# Shaping a minibinder against a Gaiavirus minor tail protein

The target is a minor tail protein from Gaiavirus, or possibly one domain of it. Its binding site combines an exposed β-strand with a neighboring helical face that carries both hydrophobic and charged side chains. All structures and effects described here come from computed models, not from experiments.

Target sequence: MRTRTLEVIAPITPDMEVDVLRWLNRESFEIMAEDRGLMVIDYIETELDPKTISRESRELMPDARWVEFKVVCKYQPEIEELLNQHLGRQDD

The starting binder, 65 residues long: SLTYKIFLTFEDGKLIAKVYDENNEEKEKPVELDDKGRAIIKIDGDKVVLPASPDKDYFFIVRFN

In silico complex, binder last:
């Protein structure tokens, strides 16, 4: 099975939180994955240590908590079969 | 992997997206709103869907692996 990972790092301030969580959620990432011929198989939210964010970015959003949305995907079954036929089966 | 910084703002009632690569070089990218008010941004053949609001500026870091 072939997998791919999408990572989104978003600053979230209190006045953004409702809007961000409405659009940055598993359903939203399923839409992005489908457009790429992918299916979401895992969805992980991780709050990041601000020290891992560049000073420039932190200065633009000084009150934000920083969240990484990590999305693990596999190819849709019909596409994985085509890839197996043309490129050989991958070990999982 | 490729990493982009994306700034979203409304100017004169239009959604503007500024996309920067890892070298802080600006990329011109088409941006659209969908019927739910989300920003649709195409970067190198990939589509990114992000929240947008006419009364807020948003900043995102997006990484493709």
């Amino acid at each position: 099975m072939r997998t791919r990972t999408l990572e989104v790092i978003a600053p979230i301030t209190p006045d953004m939180e409702v809007d961000v969580l409405r659009w940055l959620n598993r359903e939203s990432f399923e839409i992005m994955a489908e457009d790429r011929g992918l299916m979401v198989i895992d969805y992980i939210e991780t709050e990041l240590d601000p020290k891992t964010i560049s000073r420039e970015s932190r200065e633009l959003m000084p009150d934000a908590r920083w969240v990484e949305f990590k999305v693990v995907c596999k190819y849709q079954p019909e596409i994985e079969e085509l890839l197996n036929q043309h490129l050989g089966r991958q070990d999982d | 992997s490729l990493t982009y910084k994306i700034f979203l703002t409304f100017e004169d009632g239009k959604l503007i997206a500024k996309v920067y690569d890892e070298n802080n070089e600006e990329k011109e990218k088409p941006v659209e709103l969908d019927d739910k008010g989300r920003a649709i941004i195409k970067i190198d053949g990939d589509k990114v869907v992000l929240p947008a609001s006419p009364d807020k500026d948003y900043f995102f870091i997006v990484r493709f692996n």

The binder's C-terminal strand pairs with the target's strand from Thr5 to Ile9, while adjacent binder strands lie against the helices. Each mutant is built on, and compared with, the best design so far, called the template.

## The helical face

The first change is V49K, at a binder strand position that rests against target Met32. Should the binder carry V49K, its predicted affinity for the target will fall. The model finds no reliable placement for the mutant. Lysine probably brings a charge to a spot better suited to a compact hydrophobic group.

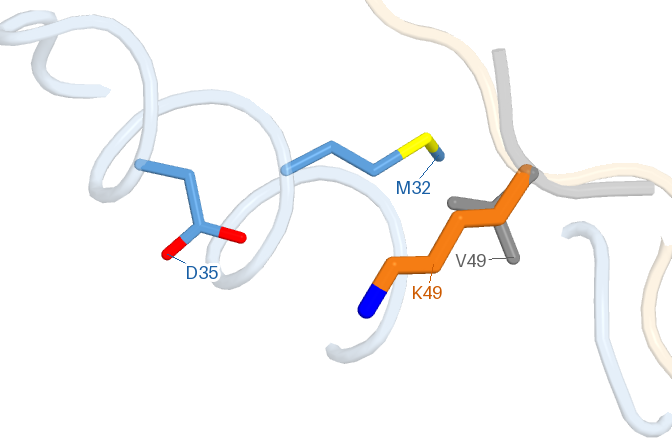
V49K is shown with target Met32 and Asp35, with the old side chain gray, the new one orange and target residues blue. Dashes in these pictures mark polar contacts in a single prediction; the text follows the consensus of the predictions, so the two can differ.

P51S alters a loop proline that nestles against target Trp23 and Leu24. The P51S variant is predicted to bind much worse, and its position on the target becomes uncertain. Proline offers a nonpolar ring and restrains the backbone, and serine likely forfeits both advantages.

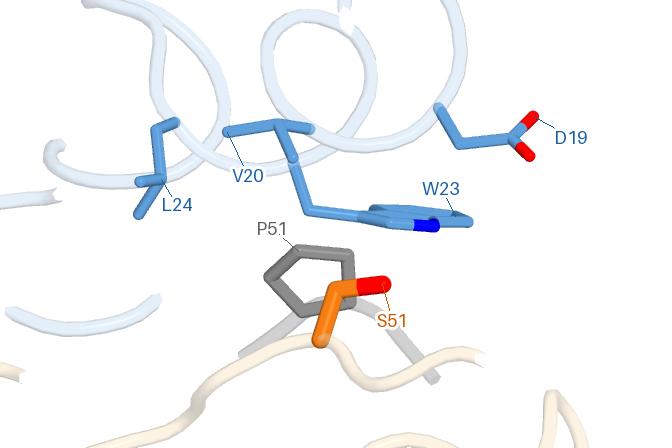
P51S is shown with target Asp19, Val20, Trp23 and Leu24.

K42R replaces a strand lysine that has no consistent contact with the target. The computed binding call for K42R is a large gain. Arg42 forms a salt bridge with target Asp35, plausibly because its guanidinium group reaches farther and offers more hydrogen bonds. Binder Lys36 and Arg38 also gain salt bridges to target Glu27, although binder Asn65 stops packing against target Thr5. This mutant becomes the template.

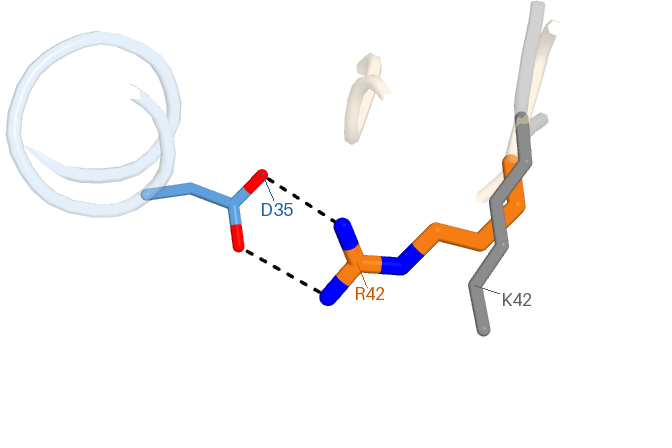
K42R is shown with target Asp35.

## The paired strand and the Trp23 patch

Binder Ile61 packs against target Ile9 and shares a backbone hydrogen bond with it. Should the binder carry I61L, its modelled affinity will fall sharply. Leucine retains both interactions, and the only loss is binder Lys56 touching target Asp15, so the contacts do not explain a drop this large. Isoleucine's β-branched shape may better support the paired strand.

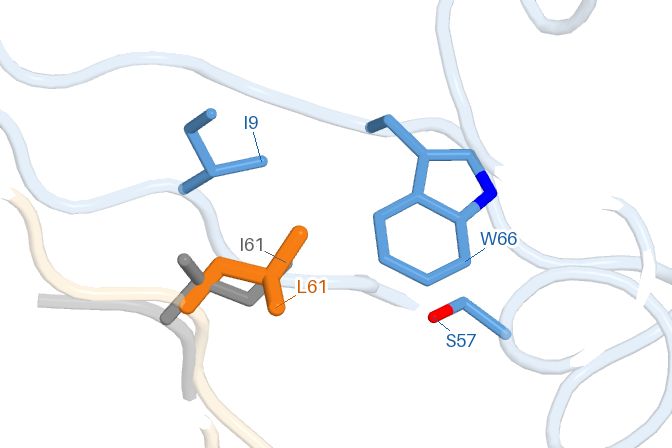
I61L is shown with target Ile9, Ser57 and Trp66.

R38K changes a strand arginine that lies on target Trp23 and forms a salt bridge with target Glu27. The R38K variant is expected to bind worse. Lys38 still touches Trp23, but trades the salt bridge for a hydrogen bond to target Ser28. The bridge between binder Asp46 and target Arg36 also disappears. Positive charge alone seems insufficient, perhaps because arginine's flat tip can serve the ring and the carboxylate together.

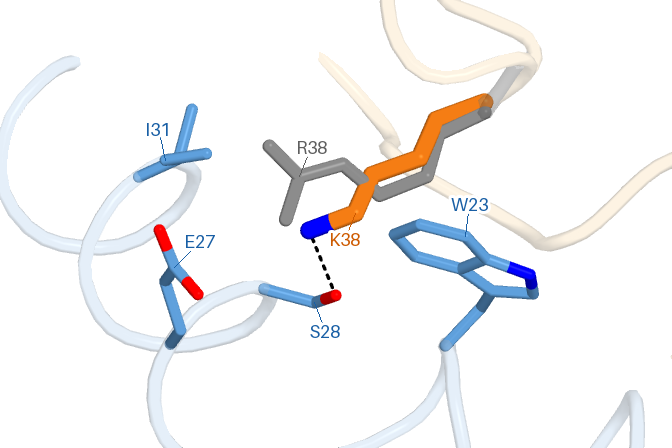
R38K is shown with target Trp23, Glu27, Ser28 and Ile31.

R38F puts an aromatic ring in place of the same arginine, between target Trp23 and Glu27. The predicted binding call is a large loss, and no dependable complex emerges. Phenylalanine could in principle stack on tryptophan, but it cannot pair with glutamate. Both substitutions are consistent with a site that rewards packing and charge pairing at once.

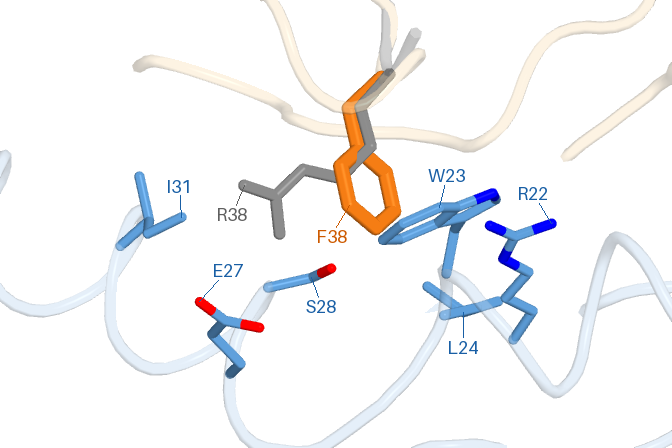
R38F, laid onto the earlier design's pose, is shown with target Arg22, Trp23, Leu24, Glu27, Ser28 and Ile31.

The next mutant combines R63V and F64Y in the C-terminal strand. Binder Arg63 engages target Glu7 through a backbone hydrogen bond, packing and a salt bridge, while binder Phe64 contacts target Leu6 and Arg36. Should the binder carry both changes, its computed affinity will fall steeply. The mutant has no well-defined docking position. Valine gives up the charge pair and tyrosine adds a hydroxyl near a hydrophobic contact, so either could be responsible.

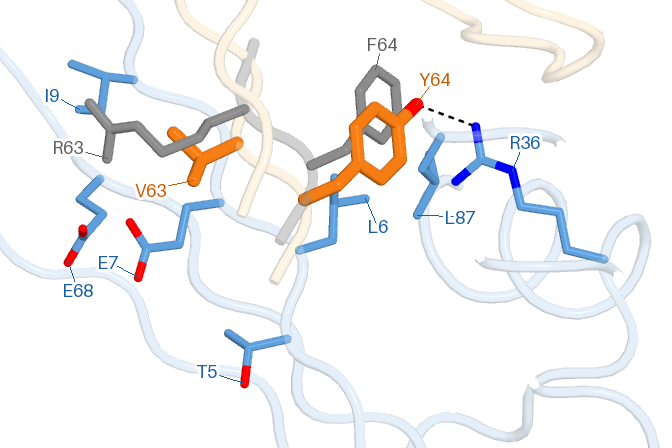
R63V and F64Y are shown with target Thr5, Leu6, Glu7, Ile9, Arg36, Glu68 and Leu87.

## The Asp35 corner and the strand's hydrophobic side chains

K47E reverses the charge of a binder strand residue that packs on target Asp35 and hydrogen-bonds to it through the backbone. The K47E variant binds much worse, according to the prediction. Glu47 turns to target Arg36 and forms a salt bridge, and binder Asp46 gains one with target Arg4. However, binder Lys36 and Arg38 lose their bridges to target Glu27, and binder Arg42 loses its bridge to Asp35. The new charge appears to shift the binder away from a more valuable network.

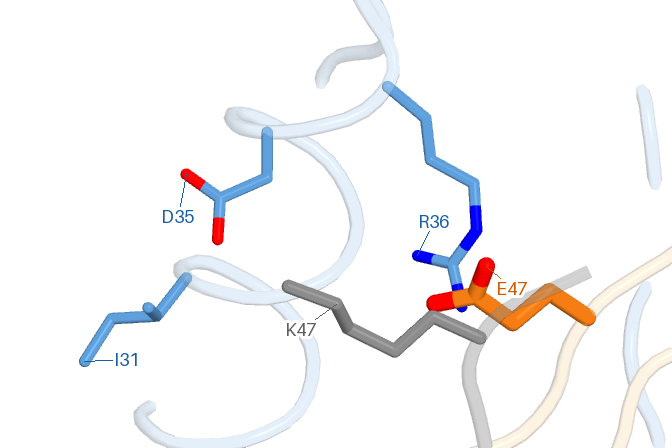
K47E is shown with target Ile31, Asp35 and Arg36.

F59I and F60L together replace two aromatic rings in the paired strand. Binder Phe59 contacts target Pro11, Ser57 and Trp66, and binder Phe60 contacts target Val8, Ala10 and Leu24. The modelled binding call for the pair is a large loss, with no trustworthy arrangement of the complex. The smaller side chains probably leave these surfaces poorly covered, although this mutant cannot separate their effects.

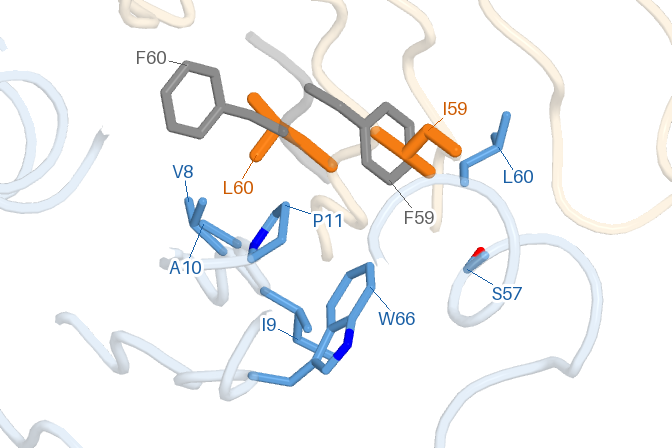
F59I and F60L are shown with target Val8, Ile9, Ala10, Pro11, Ser57, Leu60 and Trp66.

I61F and F64L move a ring along that strand, altering the binder residue facing target Ile9 and the one against target Leu6 and Arg36. Should the binder carry this pair, its expected affinity will drop markedly. The model cannot place it with confidence. Both positions remain hydrophobic, which suggests that shape matters, but neither change can be singled out.

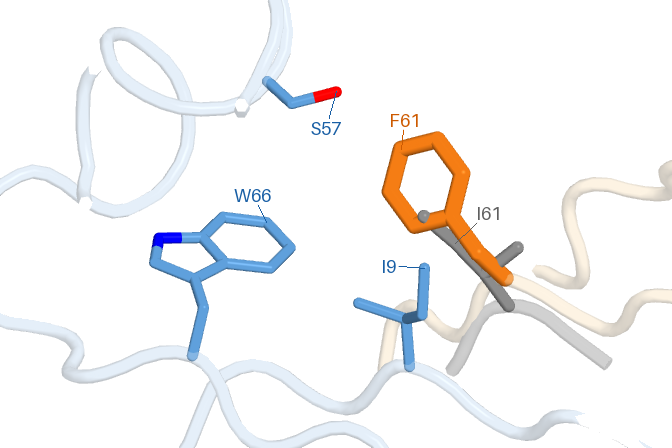
I61F is shown with target Ile9, Ser57 and Trp66.

K47M and L50V change the binder lysine beside target Asp35 and a strand leucine that touches target Val8. This variant is predicted to bind far worse. Met47 still packs on Asp35 but lacks the backbone hydrogen bond, and Val50 makes no lasting contact. Binder Val62 now touches Val8, while binder Lys5 loses its salt bridge to target Glu56. The missing charge, the shorter side chain or both may account for the result.

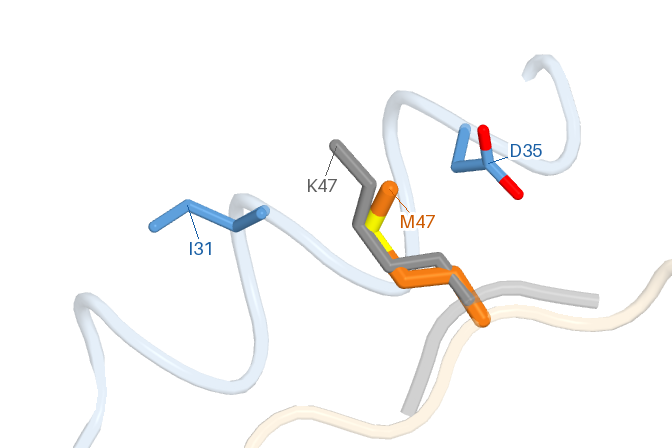
K47M is shown with target Ile31 and Asp35.

F64R changes only the binder ring that lies against target Leu6 and Arg36. The computed binding call is a large loss, and the model settles on no clear complex. Arginine would put a charge against leucine and close to another arginine. Every mutant that replaces Phe64 fares poorly, consistent with a preference for its nonpolar ring, though only this one tests the position alone.

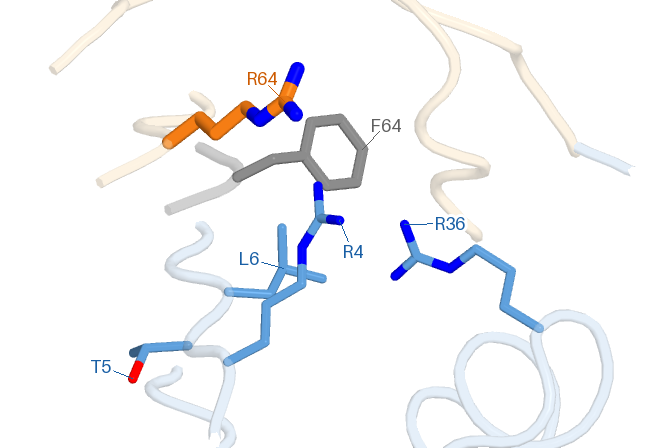
F64R is shown with target Arg4, Thr5, Leu6 and Arg36.

## The edges of the interface

N23D and K29Y alter a binder loop and strand at positions with no regular target contact. Should the binder carry both, its predicted affinity will rise. Neither new residue engages the target. Instead, binder Ser1 gains a backbone hydrogen bond with target Arg89, and binder Leu2 packs on target Leu87. Binder Asp46 loses its bridge to target Arg36 and sits near the like-charged target Asp35, and binder Lys56 loses its bridge to target Asp19. The benefit is presumably indirect and cannot be assigned to either change. Both are carried into the new template.

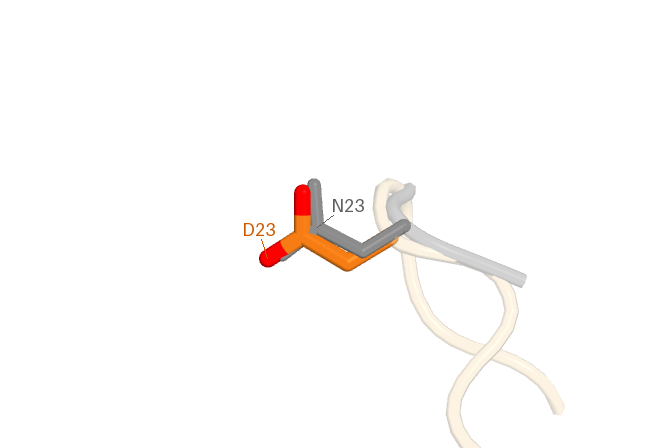
N23D is shown, with no target residue close enough to be drawn.

F7W and R42H replace a binder phenylalanine that touches target Leu60 and the arginine paired with target Asp35. This variant is expected to bind worse. Trp7 contacts target Met61 instead, His42 has no stable partner, and binder Ser1 loses its bond to target Arg89. Binder Asp46 regains its bridge to target Arg36. Short, mostly neutral histidine is a plausible cause, given the earlier benefit of Arg42, but tryptophan may contribute.

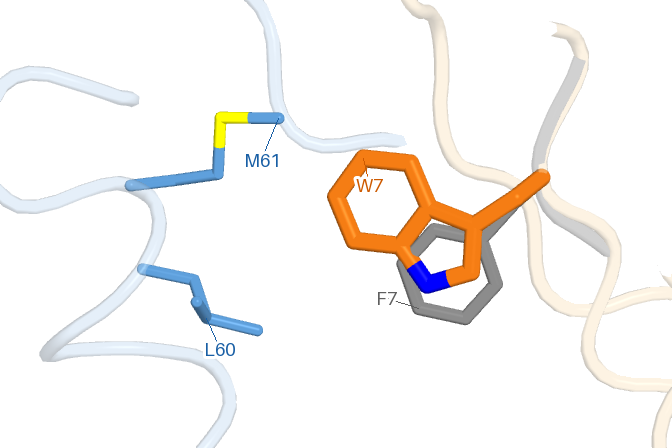
F7W is shown with target Leu60 and Met61.

D46N removes the charge from a binder strand residue that packs against and hydrogen-bonds to target His86 while lying close to target Asp35. The modelled binding call for D46N is a gain. Asn46 hydrogen-bonds to target Arg36, as does the backbone of binder Gly45. Binder Ser1 gains a backbone bond with target Leu87, and binder Lys47 packs on target Ile31 but gives up its backbone bonds to Asp35 and Arg36. The amide likely relieves repulsion from Asp35 while preserving size and polarity. This mutant becomes the template.

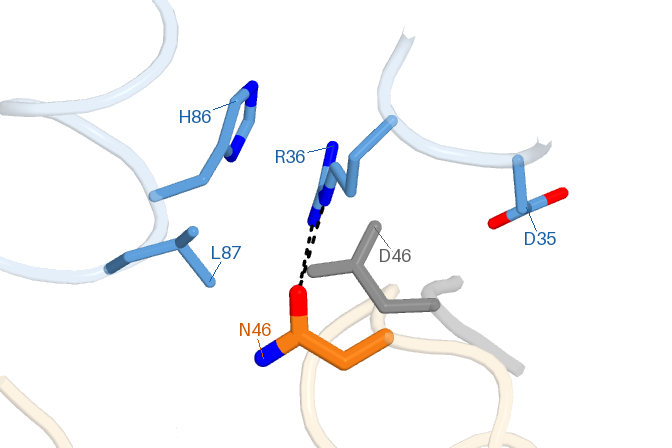
D46N is shown with target Asp35, Arg36, His86 and Leu87.

## The surface around target Val8

F60L is now made alone, at the binder ring that covers target Val8 and Ala10. Should the binder carry F60L, its computed affinity will fall sharply. No convincing placement remains, probably because leucine cannot fill the space the ring occupies. This change could therefore explain the earlier result with F59I, whose own effect remains unknown.

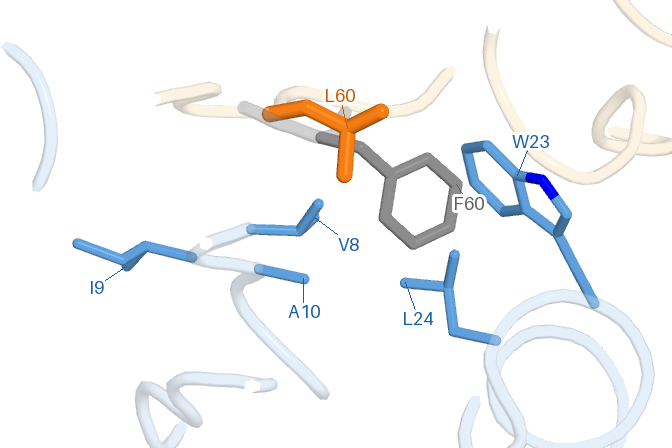
F60L is shown with target Val8, Ile9, Ala10, Trp23 and Leu24.

L50A shortens the binder leucine that also rests on target Val8. The L50A variant is predicted to bind worse. Ala50 only grazes target Trp23, and binder Phe60 loses contact with Val8 too. Binder Arg38 and Val48 pick up packing on target Ile31 and Met32, respectively, apparently without compensating. As the L50V double mutant also suggests, this position seems to need leucine's reach.

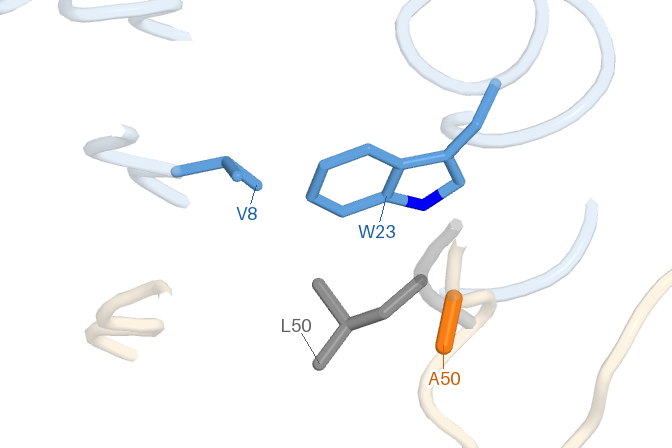
L50A is shown with target Val8 and Trp23.

## What this target wants from a binder

The best design carries N23D, K29Y, K42R and D46N. It is predicted to bind far better than the starting design, through a confidently modelled interface.

Its sequence: SLTYKIFLTFEDGKLIAKVYDEDNEEKEYPVELDDKGRAIIRIDGNKVVLPASPDKDYFFIVRFN

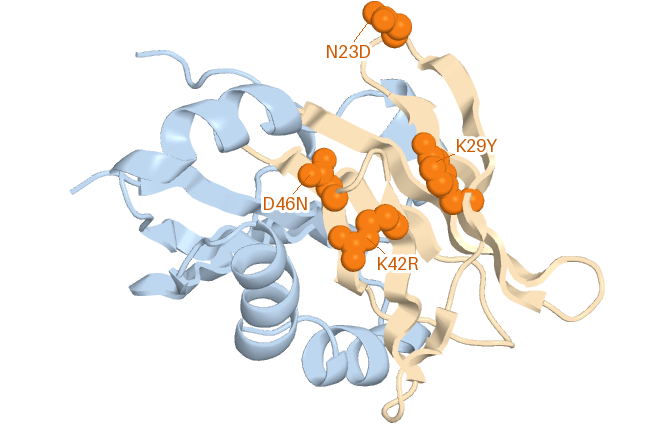
The final complex is shown with the target pale blue, the binder pale orange and the side chains that differ from the start as orange spheres.

The predictions favor a binder strand that pairs with target Thr5, Glu7 and Ile9 and carries closely fitted side chains. On the binder, these are Phe60 over target Val8 and Ala10, β-branched Ile61 opposite Ile9, and Phe64 against Leu6 and Leu87. Binder Phe59, on target Pro11 and Trp66, and binder Arg63, paired with Glu7, also belong to this interface, although neither is tested alone. Alongside, the models prefer binder Val49 against target Met32, Leu50 against Val8, and Pro51 against Trp23 and Leu24.

On the helical face, the predictions favor positive binder residues opposite the target's acids: Arg38 at Trp23 and Glu27, Arg42 at Asp35, and Lys47 nearby. Binder position 46 does better with a neutral amide than with aspartate. The changes to avoid are those that put charge into hydrophobic patches, shrink the side chains covering target Val8, or add negative charge near target Asp35. Even conservative swaps, such as leucine for Ile61 or lysine for Arg38, are predicted to weaken binding.